# Nanobody variants against DNA topoisomerase IV

The target is DNA topoisomerase IV from Flavobacteriaceae: MKKIILLFCAFAMASCYEAKHDCTDFKTGKFVSEVTINGVKKSTTSIRTDALVIETYEGKTDTATIRWVNDCEYILQKLHPKNMAEKQAISIRILTTLEKKYTFEFGIVGSDARQKGTATQIN

The starting nanobody, numbered sequentially along its chain, is: QLQLVESGGGLVQAGGSLRLSCTASGSTYAMGWFRQGPGKEREFVAVIILSSGKTYYVDSVKGRFTISRDNAKNTLYLQMNSLKSEDTAVYYCAAASVPFSDKLYWGKGTRVTVSS

Predicted complex (target, then binder):
């Protein structure tokens, strides 16, 4: 009984460990994100604010709303979707953080298909 | 319901200046400017990050436009200098009343026309 309680508390304490609070350092700012799709690295610059994300890719700007569902997970919804796929919300979960960098996974809300990337906070 | 009222639009000659204002009826946590030119989609112009005071601009207006906010008056400004004909648009103020909300409030817009 005591061993089971201690193990459960240790696991619960690890789940509440403050490593997740480091995600809040990335709620706003300017970022360069990299993802690999089909073996090809793609890089995007974004500006994240209290309500909007402005993304720039190859000189083109796109805008989404941002809502944080917890300290480490946020939802993007494009303001001006160009097709049905872009109308779907994207979930981003920050996985690890170190200084000005973080790793993340992302996918369509409600989908189990997730892709991974890295981001670096700049300026 | 948060209401946004833009003002300061008008007709101005190329090379001239205008200052747009947007007053919010309640608390705001994020504010920015967008514009929609004739036959174009609404596009981002400028934003101020609430927590840091940092500002960001679309490349086409950098060095010509300055965004600022008077927190005491709950008012957002856009100082537009060296205006060009391509700056002709309806300018919209956008705001969020709660941090990191997926709900944005929009003003009705103020028209800026830049003549040659």
């Amino acid at each position: 009984m005591k061993k089971i309680i201690l193990l459960f508390c240790a696991f619960a304490m690890a789940s509440c460990y403050e490593a997740k609070h480091d995600c809040t350092d990335f709620k706003t700012g300017k970022f360069v994100s990299e993802v690999t799709i089909n073996g090809v690295k793609k890089s995007t610059t974004s500006i994240r604010t209290d309500a909007l994300v402005i993304e720039t890719y190859e000189g083109k700007t796109d805008t989404a709303t941002i809502r944080w569902v917890n300290d480490c997970e946020y939802i993007l919804q494009k303001l001006h979707p160009k097709n049905m796929a872009e109308k779907q919300a994207i979930s981003i979960r920050i996985l690890t953080t170190l200084e000005k960098k973080y790793t993340f996974e992302f996918g369509i809300v409600g989908s189990d298909a997730r892709q991974k990337g890295t981001a670096t906070q700049i300026n | 319901q948060l209401q946004l009222v833009e003002s300061g639009g008008g007709l101005v000659q190329a090379g001239g200046s205008l200052r747009l204002s947007c007053t919010a009826s309640g608390s705001t946590y994020a504010m920015g400017w967008f514009r929609q030119g004739p036959g174009k989609e609404r596009e981002f112009v400028a934003v101020i990050i609430l927590s840091s005071g940092k500002t960001y601009y679309v490349d086409s207006v950098k060095g010509r436009f300055t965004i600022s906010r008077d927190n005491a008056k709950n008012t957002l400004y856009l100082q537009m200098n060296s205006l060009k004909s391509e700056d002709t648009a309806v300018y919209y103020c956008a705001a969020a009343s709660v941090p990191f909300s997926d709900k944005l409030y929009w003003g009705k817009g103020t028209r800026v026309t830049v003549s040659s």

All structures and binding changes here come from a computational model that predicts and assesses interfaces, not from measurement.

## 1. Positions 96, 101 and 102

Threonine in place of Ala96, aspartate in place of Ser101 and tyrosine in place of Asp102, all in the nanobody's CDR3 loop, give a poorer predicted binder. The original Asp102 forms a salt bridge with target Arg67, while the other two only graze the target. The variant cannot be placed reliably, and no single mutation can be blamed.

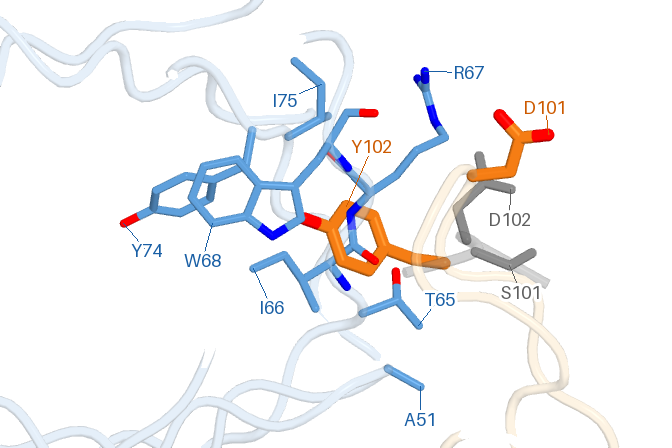
Tyrosine in place of Asp102 and aspartate in place of Ser101, overlaid on the earlier pose near target Ile66 and Arg67, with old side chains gray, new ones orange and target residues blue. Dashes in these pictures mark polar contacts in a single prediction; the text goes by what most predictions agree on, which may be fewer bonds.

## 2. Position 101

With isoleucine in place of Ser101, the nanobody is less likely to bind, by the model. Serine lightly brushes target Asp50, Ala51 and Ile66. Isoleucine may be too bulky here, but its placement is uncertain. The starting sequence remains the best design so far.

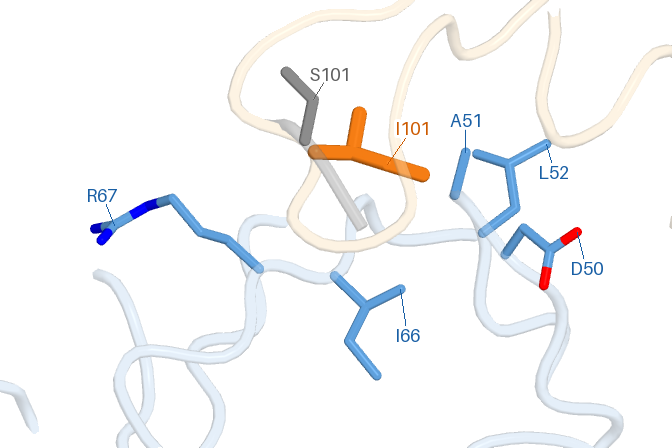
Isoleucine in place of Ser101, overlaid on the earlier pose near target Asp50, Ala51 and Ile66.

## 3. Position 30

Glutamate in place of Ala30, in CDR1, is computed to be highly favorable. Alanine simply rests against Asp50 and Ala51 in a target loop. Glutamate keeps that packing and hydrogen-bonds to their backbone and to target Thr49. These bonds probably outweigh both the nearby negative charge of Asp50 and that residue's lost contacts with binder Phe100. The mutation is carried forward.

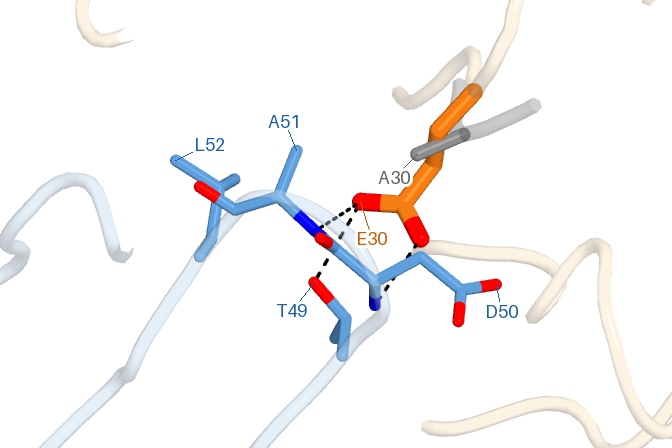
Glutamate in place of Ala30, beside target Thr49, Asp50 and Ala51.

## 4. Position 100

Asparagine in place of Phe100, in CDR3, is expected to make a stronger binder. Both side chains lie against target Arg67, but asparagine adds a hydrogen bond to the backbone of target Trp68, suggesting that this strand rewards a polar partner. Although binder Leu50 and Ser51 lose backbone hydrogen bonds to target Asp50, this becomes the best design so far.

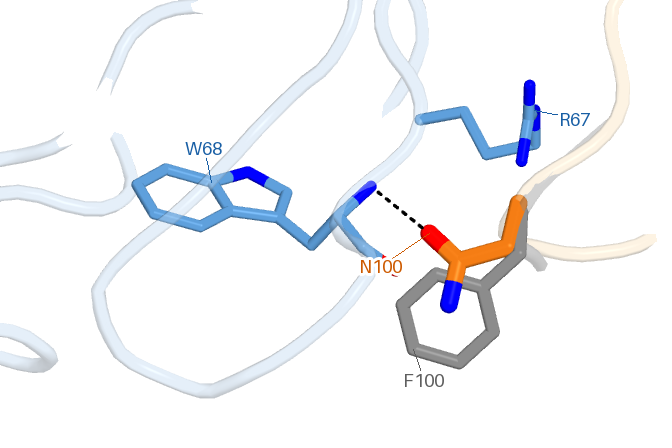
Asparagine in place of Phe100, beside target Arg67 and Trp68.

## 5. Position 30

Phenylalanine in place of Glu30 yields a much poorer predicted binder. The ring contacts target Thr49, Ala51 and Leu52 but cannot reproduce glutamate's hydrogen bonds. Nonpolar packing appears to be an inadequate substitute at this loop.

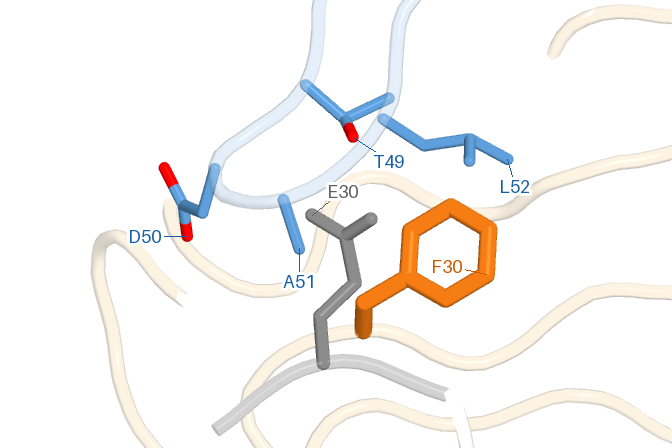
Phenylalanine in place of Glu30, beside target Thr49, Ala51 and Leu52.

## 6. Position 30

Arginine in place of Glu30 is computed to be strongly unfavorable. A positive charge might seem suited to neighboring target Asp50, but the model finds no reliable arrangement for the complex. Glutamate probably accepts hydrogen bonds from the loop's backbone NH groups, a role that arginine's side chain cannot fill.

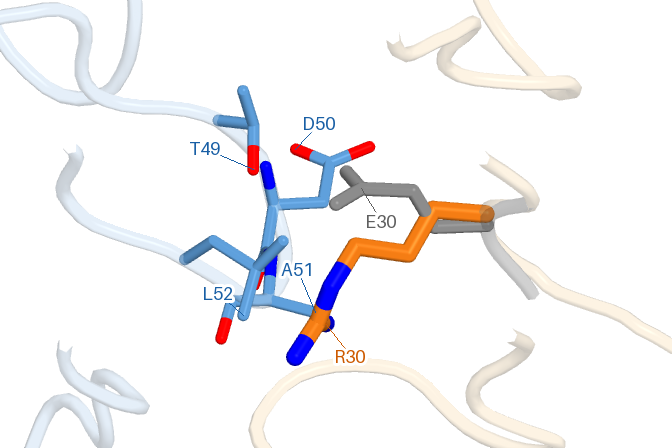
Arginine in place of Glu30, overlaid on the earlier pose near target Thr49, Asp50 and Ala51.

## 7. Position 102

Serine in place of Asp102 leaves the nanobody about as likely to bind, by the model. In this background aspartate hydrogen-bonds to target Thr65, which the shorter serine scarcely reaches, so that bond seems to contribute little. The best design so far retains Asp102.

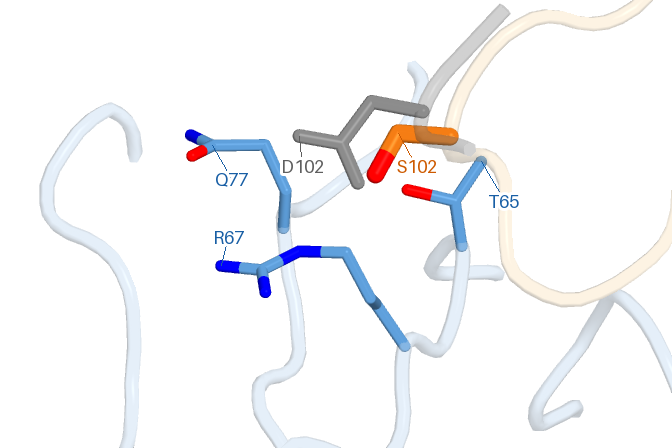
Serine in place of Asp102, near target Thr65, Arg67 and Gln77.

## 8. Position 30

The variant with leucine in place of Glu30 is expected to be a far weaker binder. Like phenylalanine, leucine settles against target Thr49, Ala51 and Leu52 without hydrogen bonding. A large loss with this smaller side chain points to the missing bonds more than to ring bulk.

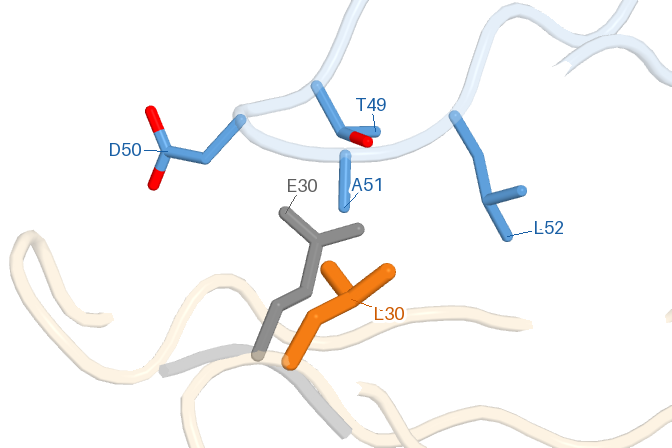
Leucine in place of Glu30, beside target Thr49, Ala51 and Leu52.

## 9. Position 30

Tyrosine in place of Glu30 makes binding much less likely, by the model. No dependable structure emerges, so its contacts are unknown. A hydroxyl at the end of a rigid ring presumably cannot meet the target loop as glutamate's carboxylate does.

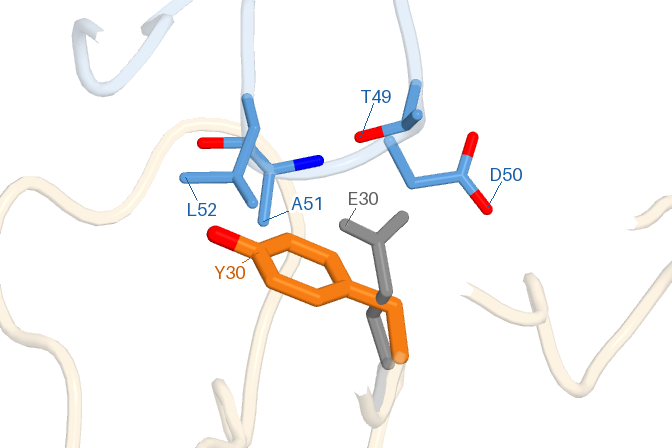
Tyrosine in place of Glu30, overlaid on the earlier pose near target Thr49, Asp50 and Ala51.

## 10. Position 100

Isoleucine in place of Asn100 is computed to be unfavorable. The hydrogen bond to the backbone of target Trp68 disappears, and contact with target Arg67 becomes marginal. The branched, nonpolar side chain seems a poor match for this strand, and Asn100 stays.

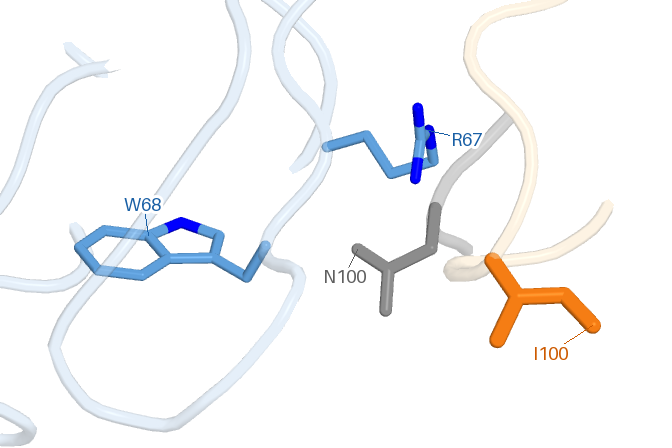
Isoleucine in place of Asn100, near target Arg67 and Trp68.

## 11. Positions 49, 101 and 104

Valine in place of Ile49 in CDR2, with threonine in place of Ser101 and isoleucine in place of Leu104 in CDR3, produces a better predicted binder. Val49 preserves the packing against target Thr28 and Thr49, and Ile104 that against target Leu52, Thr65 and Leu79. Thr101, like serine, only skims the surface.

Elsewhere, binder Leu50 and Ser51 regain their backbone hydrogen bonds to target Asp50, and binder Asp102 gains contact with target Gln77. The interface may settle more closely, though no mutation can be credited alone. All three enter the best design so far.

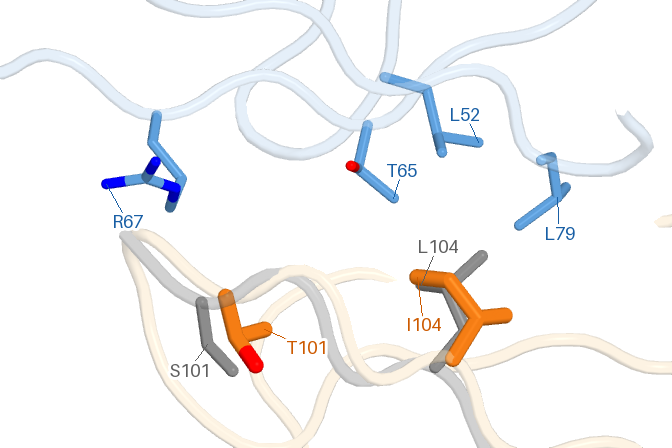
Isoleucine in place of Leu104 and threonine in place of Ser101, near target Leu52, Thr65, Arg67 and Leu79.

## 12. Position 49

With tyrosine in place of Val49, a much weaker binder is expected. Tyrosine still meets target Thr28 and Thr49 and even hydrogen-bonds to the backbone of target Arg48. However, binder Leu50 and Ser51 lose their backbone bonds to target Asp50, and binder Asp102 its bond to target Thr65. The large ring may push the surfaces out of alignment.

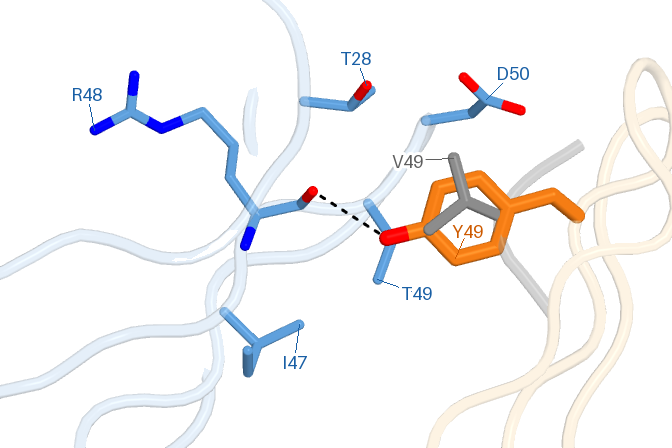
Tyrosine in place of Val49, beside target Thr28, Arg48 and Thr49.

## 13. Positions 49, 100 and 101

Together, phenylalanine in place of Val49, aspartate in place of Asn100 and asparagine in place of Thr101 are computed to be very unfavorable. Phe49 keeps valine's packing partners, but Asp100 lacks the bond to target Trp68 and Asn101 makes no consistent contact. Binder Leu50 and Ser51 again lose their bonds to target Asp50. This echoes tyrosine at position 49, although the three effects cannot be separated.

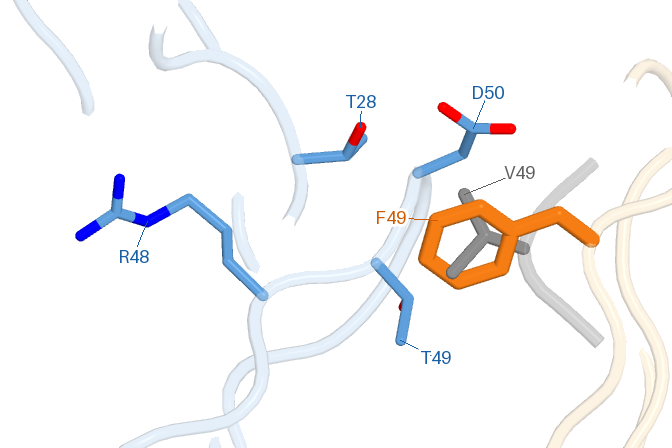
Phenylalanine in place of Val49, near target Thr28, Thr49 and Asp50.

## 14. Positions 30, 50 and 101

A variant carrying leucine in place of Glu30, tryptophan in place of Leu50 and arginine in place of Thr101 is far less likely to bind, by the model. Glu30 and the Leu50 backbone both bond to the loop around target Asp50, whereas the new complex is too uncertain to interpret. Leucine at position 30 was very costly alone, so the result says little about the other mutations.

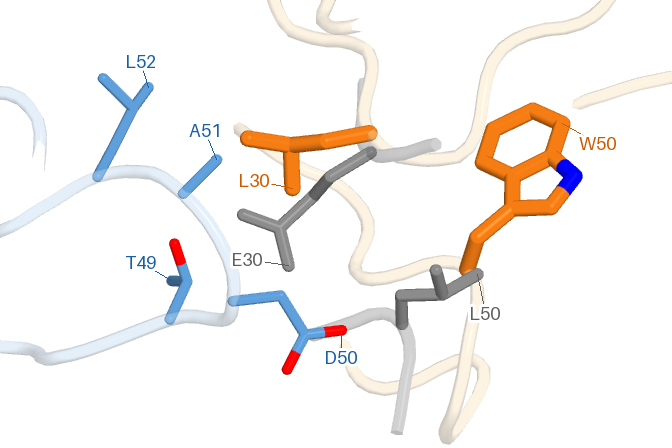
Leucine in place of Glu30 and tryptophan in place of Leu50, overlaid on the earlier pose near target Thr49, Asp50 and Ala51.

## 15. Position 100

Tyrosine in place of Asn100 gives a poorer predicted binder. The ring lies along target Arg67 and Trp68 but gives up the backbone hydrogen bond, while binder Asp102 loses its bond to target Thr65 and its contact with Gln77. Aromatic packing apparently does not compensate.

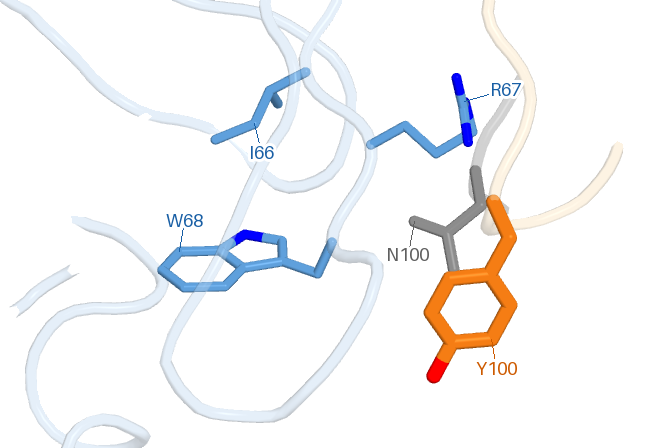
Tyrosine in place of Asn100, beside target Arg67 and Trp68.

## 16. Position 30

Glutamine in place of Glu30 is expected to weaken binding, though less severely than the earlier replacements of this glutamate. It keeps the hydrogen bonds to target Thr49 and the backbone of Asp50 and Ala51, and removes the close approach of like charges. The contacts therefore do not explain the loss. Possibly a charged carboxylate accepts stronger hydrogen bonds than a neutral amide.

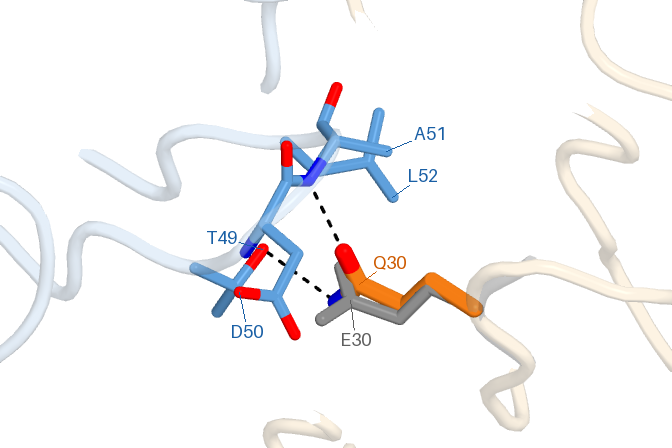
Glutamine in place of Glu30, beside target Thr49, Asp50 and Ala51.

## 17. Position 47

Leucine in place of Val47, at the base of CDR2, is computed to be unfavorable. It retains contact with target Thr49 and also reaches target Leu52. Despite gains elsewhere, binder Glu30 loses packing against target Asp50, binder Leu50 its backbone bond to that residue, and binder Val49 its contact with target Thr28. The longer side chain may displace its neighbors.

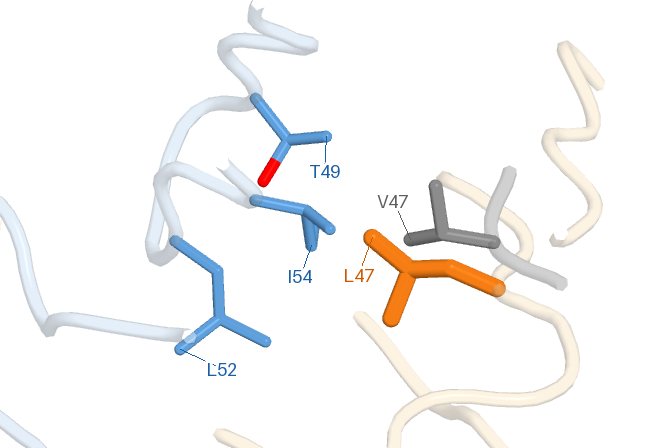
Leucine in place of Val47, near target Thr49, Leu52 and Ile54.

## 18. Position 100

Aspartate in place of Asn100, now on its own, makes the nanobody less likely to bind, by the model. Though similar in shape, it makes only glancing contact with target Arg67 and Trp68 and forms no salt bridge. Asparagine probably donates its hydrogen bond to the Trp68 backbone carbonyl, which a carboxylate cannot do.

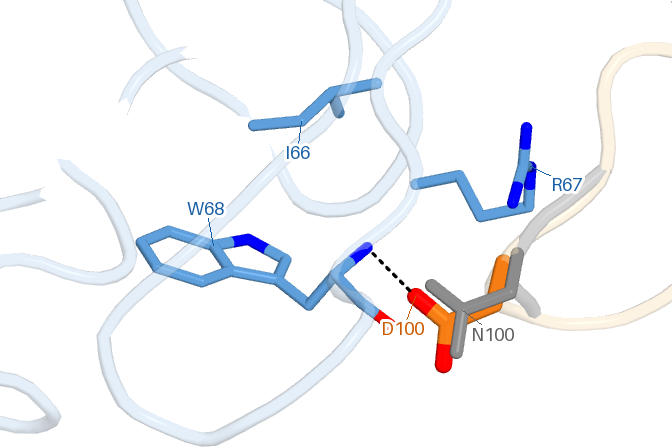
Aspartate in place of Asn100, near target Arg67 and Trp68.

## 19. Position 102

Tyrosine in place of Asp102 results in a poorer predicted binder. Aspartate here hydrogen-bonds to target Thr65 and forms a salt bridge with target Arg67. Tyrosine trades these for a hydrogen bond to Arg67 and broader packing across target Thr65, Arg67, Ile75 and Gln77. Binder Leu50 and Ser51 also lose their backbone bonds to target Asp50. Since serine was tolerated in an earlier background, added bulk may matter more than lost charge.

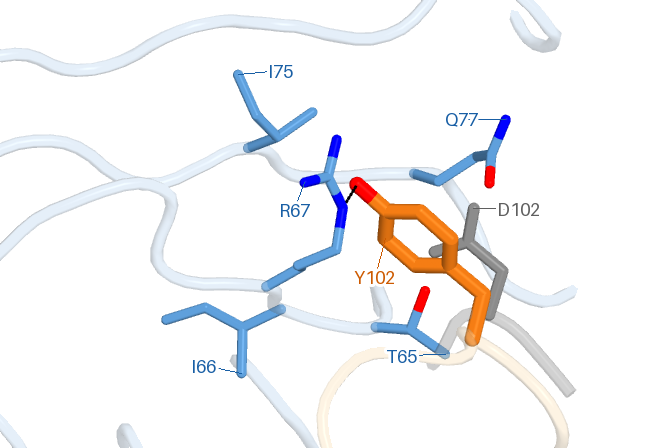
Tyrosine in place of Asp102, beside target Thr65, Arg67, Ile75 and Gln77.

## What the predictions favor

Variant 11 is the best overall and a far better predicted binder than the start. It carries Glu30, Val49, Asn100, Thr101 and Ile104, and its interface is modelled with confidence.

Its sequence is: QLQLVESGGGLVQAGGSLRLSCTASGSTYEMGWFRQGPGKEREFVAVIVLSSGKTYYVDSVKGRFTISRDNAKNTLYLQMNSLKSEDTAVYYCAAASVPNTDKIYWGKGTRVTVSS

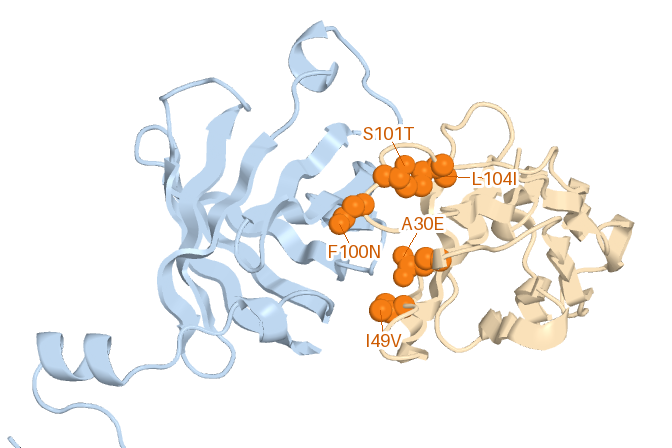
The final complex, with the target pale blue, the binder pale orange and side chains that differ from the start as orange spheres.

Above all, the predictions favor side chains that hydrogen-bond to the target's backbone. Binder position 30 prefers glutamate, which engages the target loop from Thr49 to Ala51. Glutamine falls short, and leucine, phenylalanine, tyrosine and arginine fare much worse. Position 100 prefers asparagine, which bonds to the backbone of target Trp68, over aromatic, branched or acidic alternatives.

Around these anchors, the model favors modest size. Valines at binder positions 47 and 49 cover target Thr49 while apparently leaving binder Leu50 and Ser51 free to bond to target Asp50. Position 101 accommodates serine or threonine, and position 102 aspartate or serine. Nonpolar packing comes from binder Phe34, Phe44, Ile104 and Trp106, set against target Leu52, Ile54 and Leu79.

The changes to avoid, by these predictions, are aromatic rings at binder positions 49 and 102, extra bulk at 47 and probably 101, and any exchange of the hydrogen bonds at 30 or 100 for more nonpolar contact.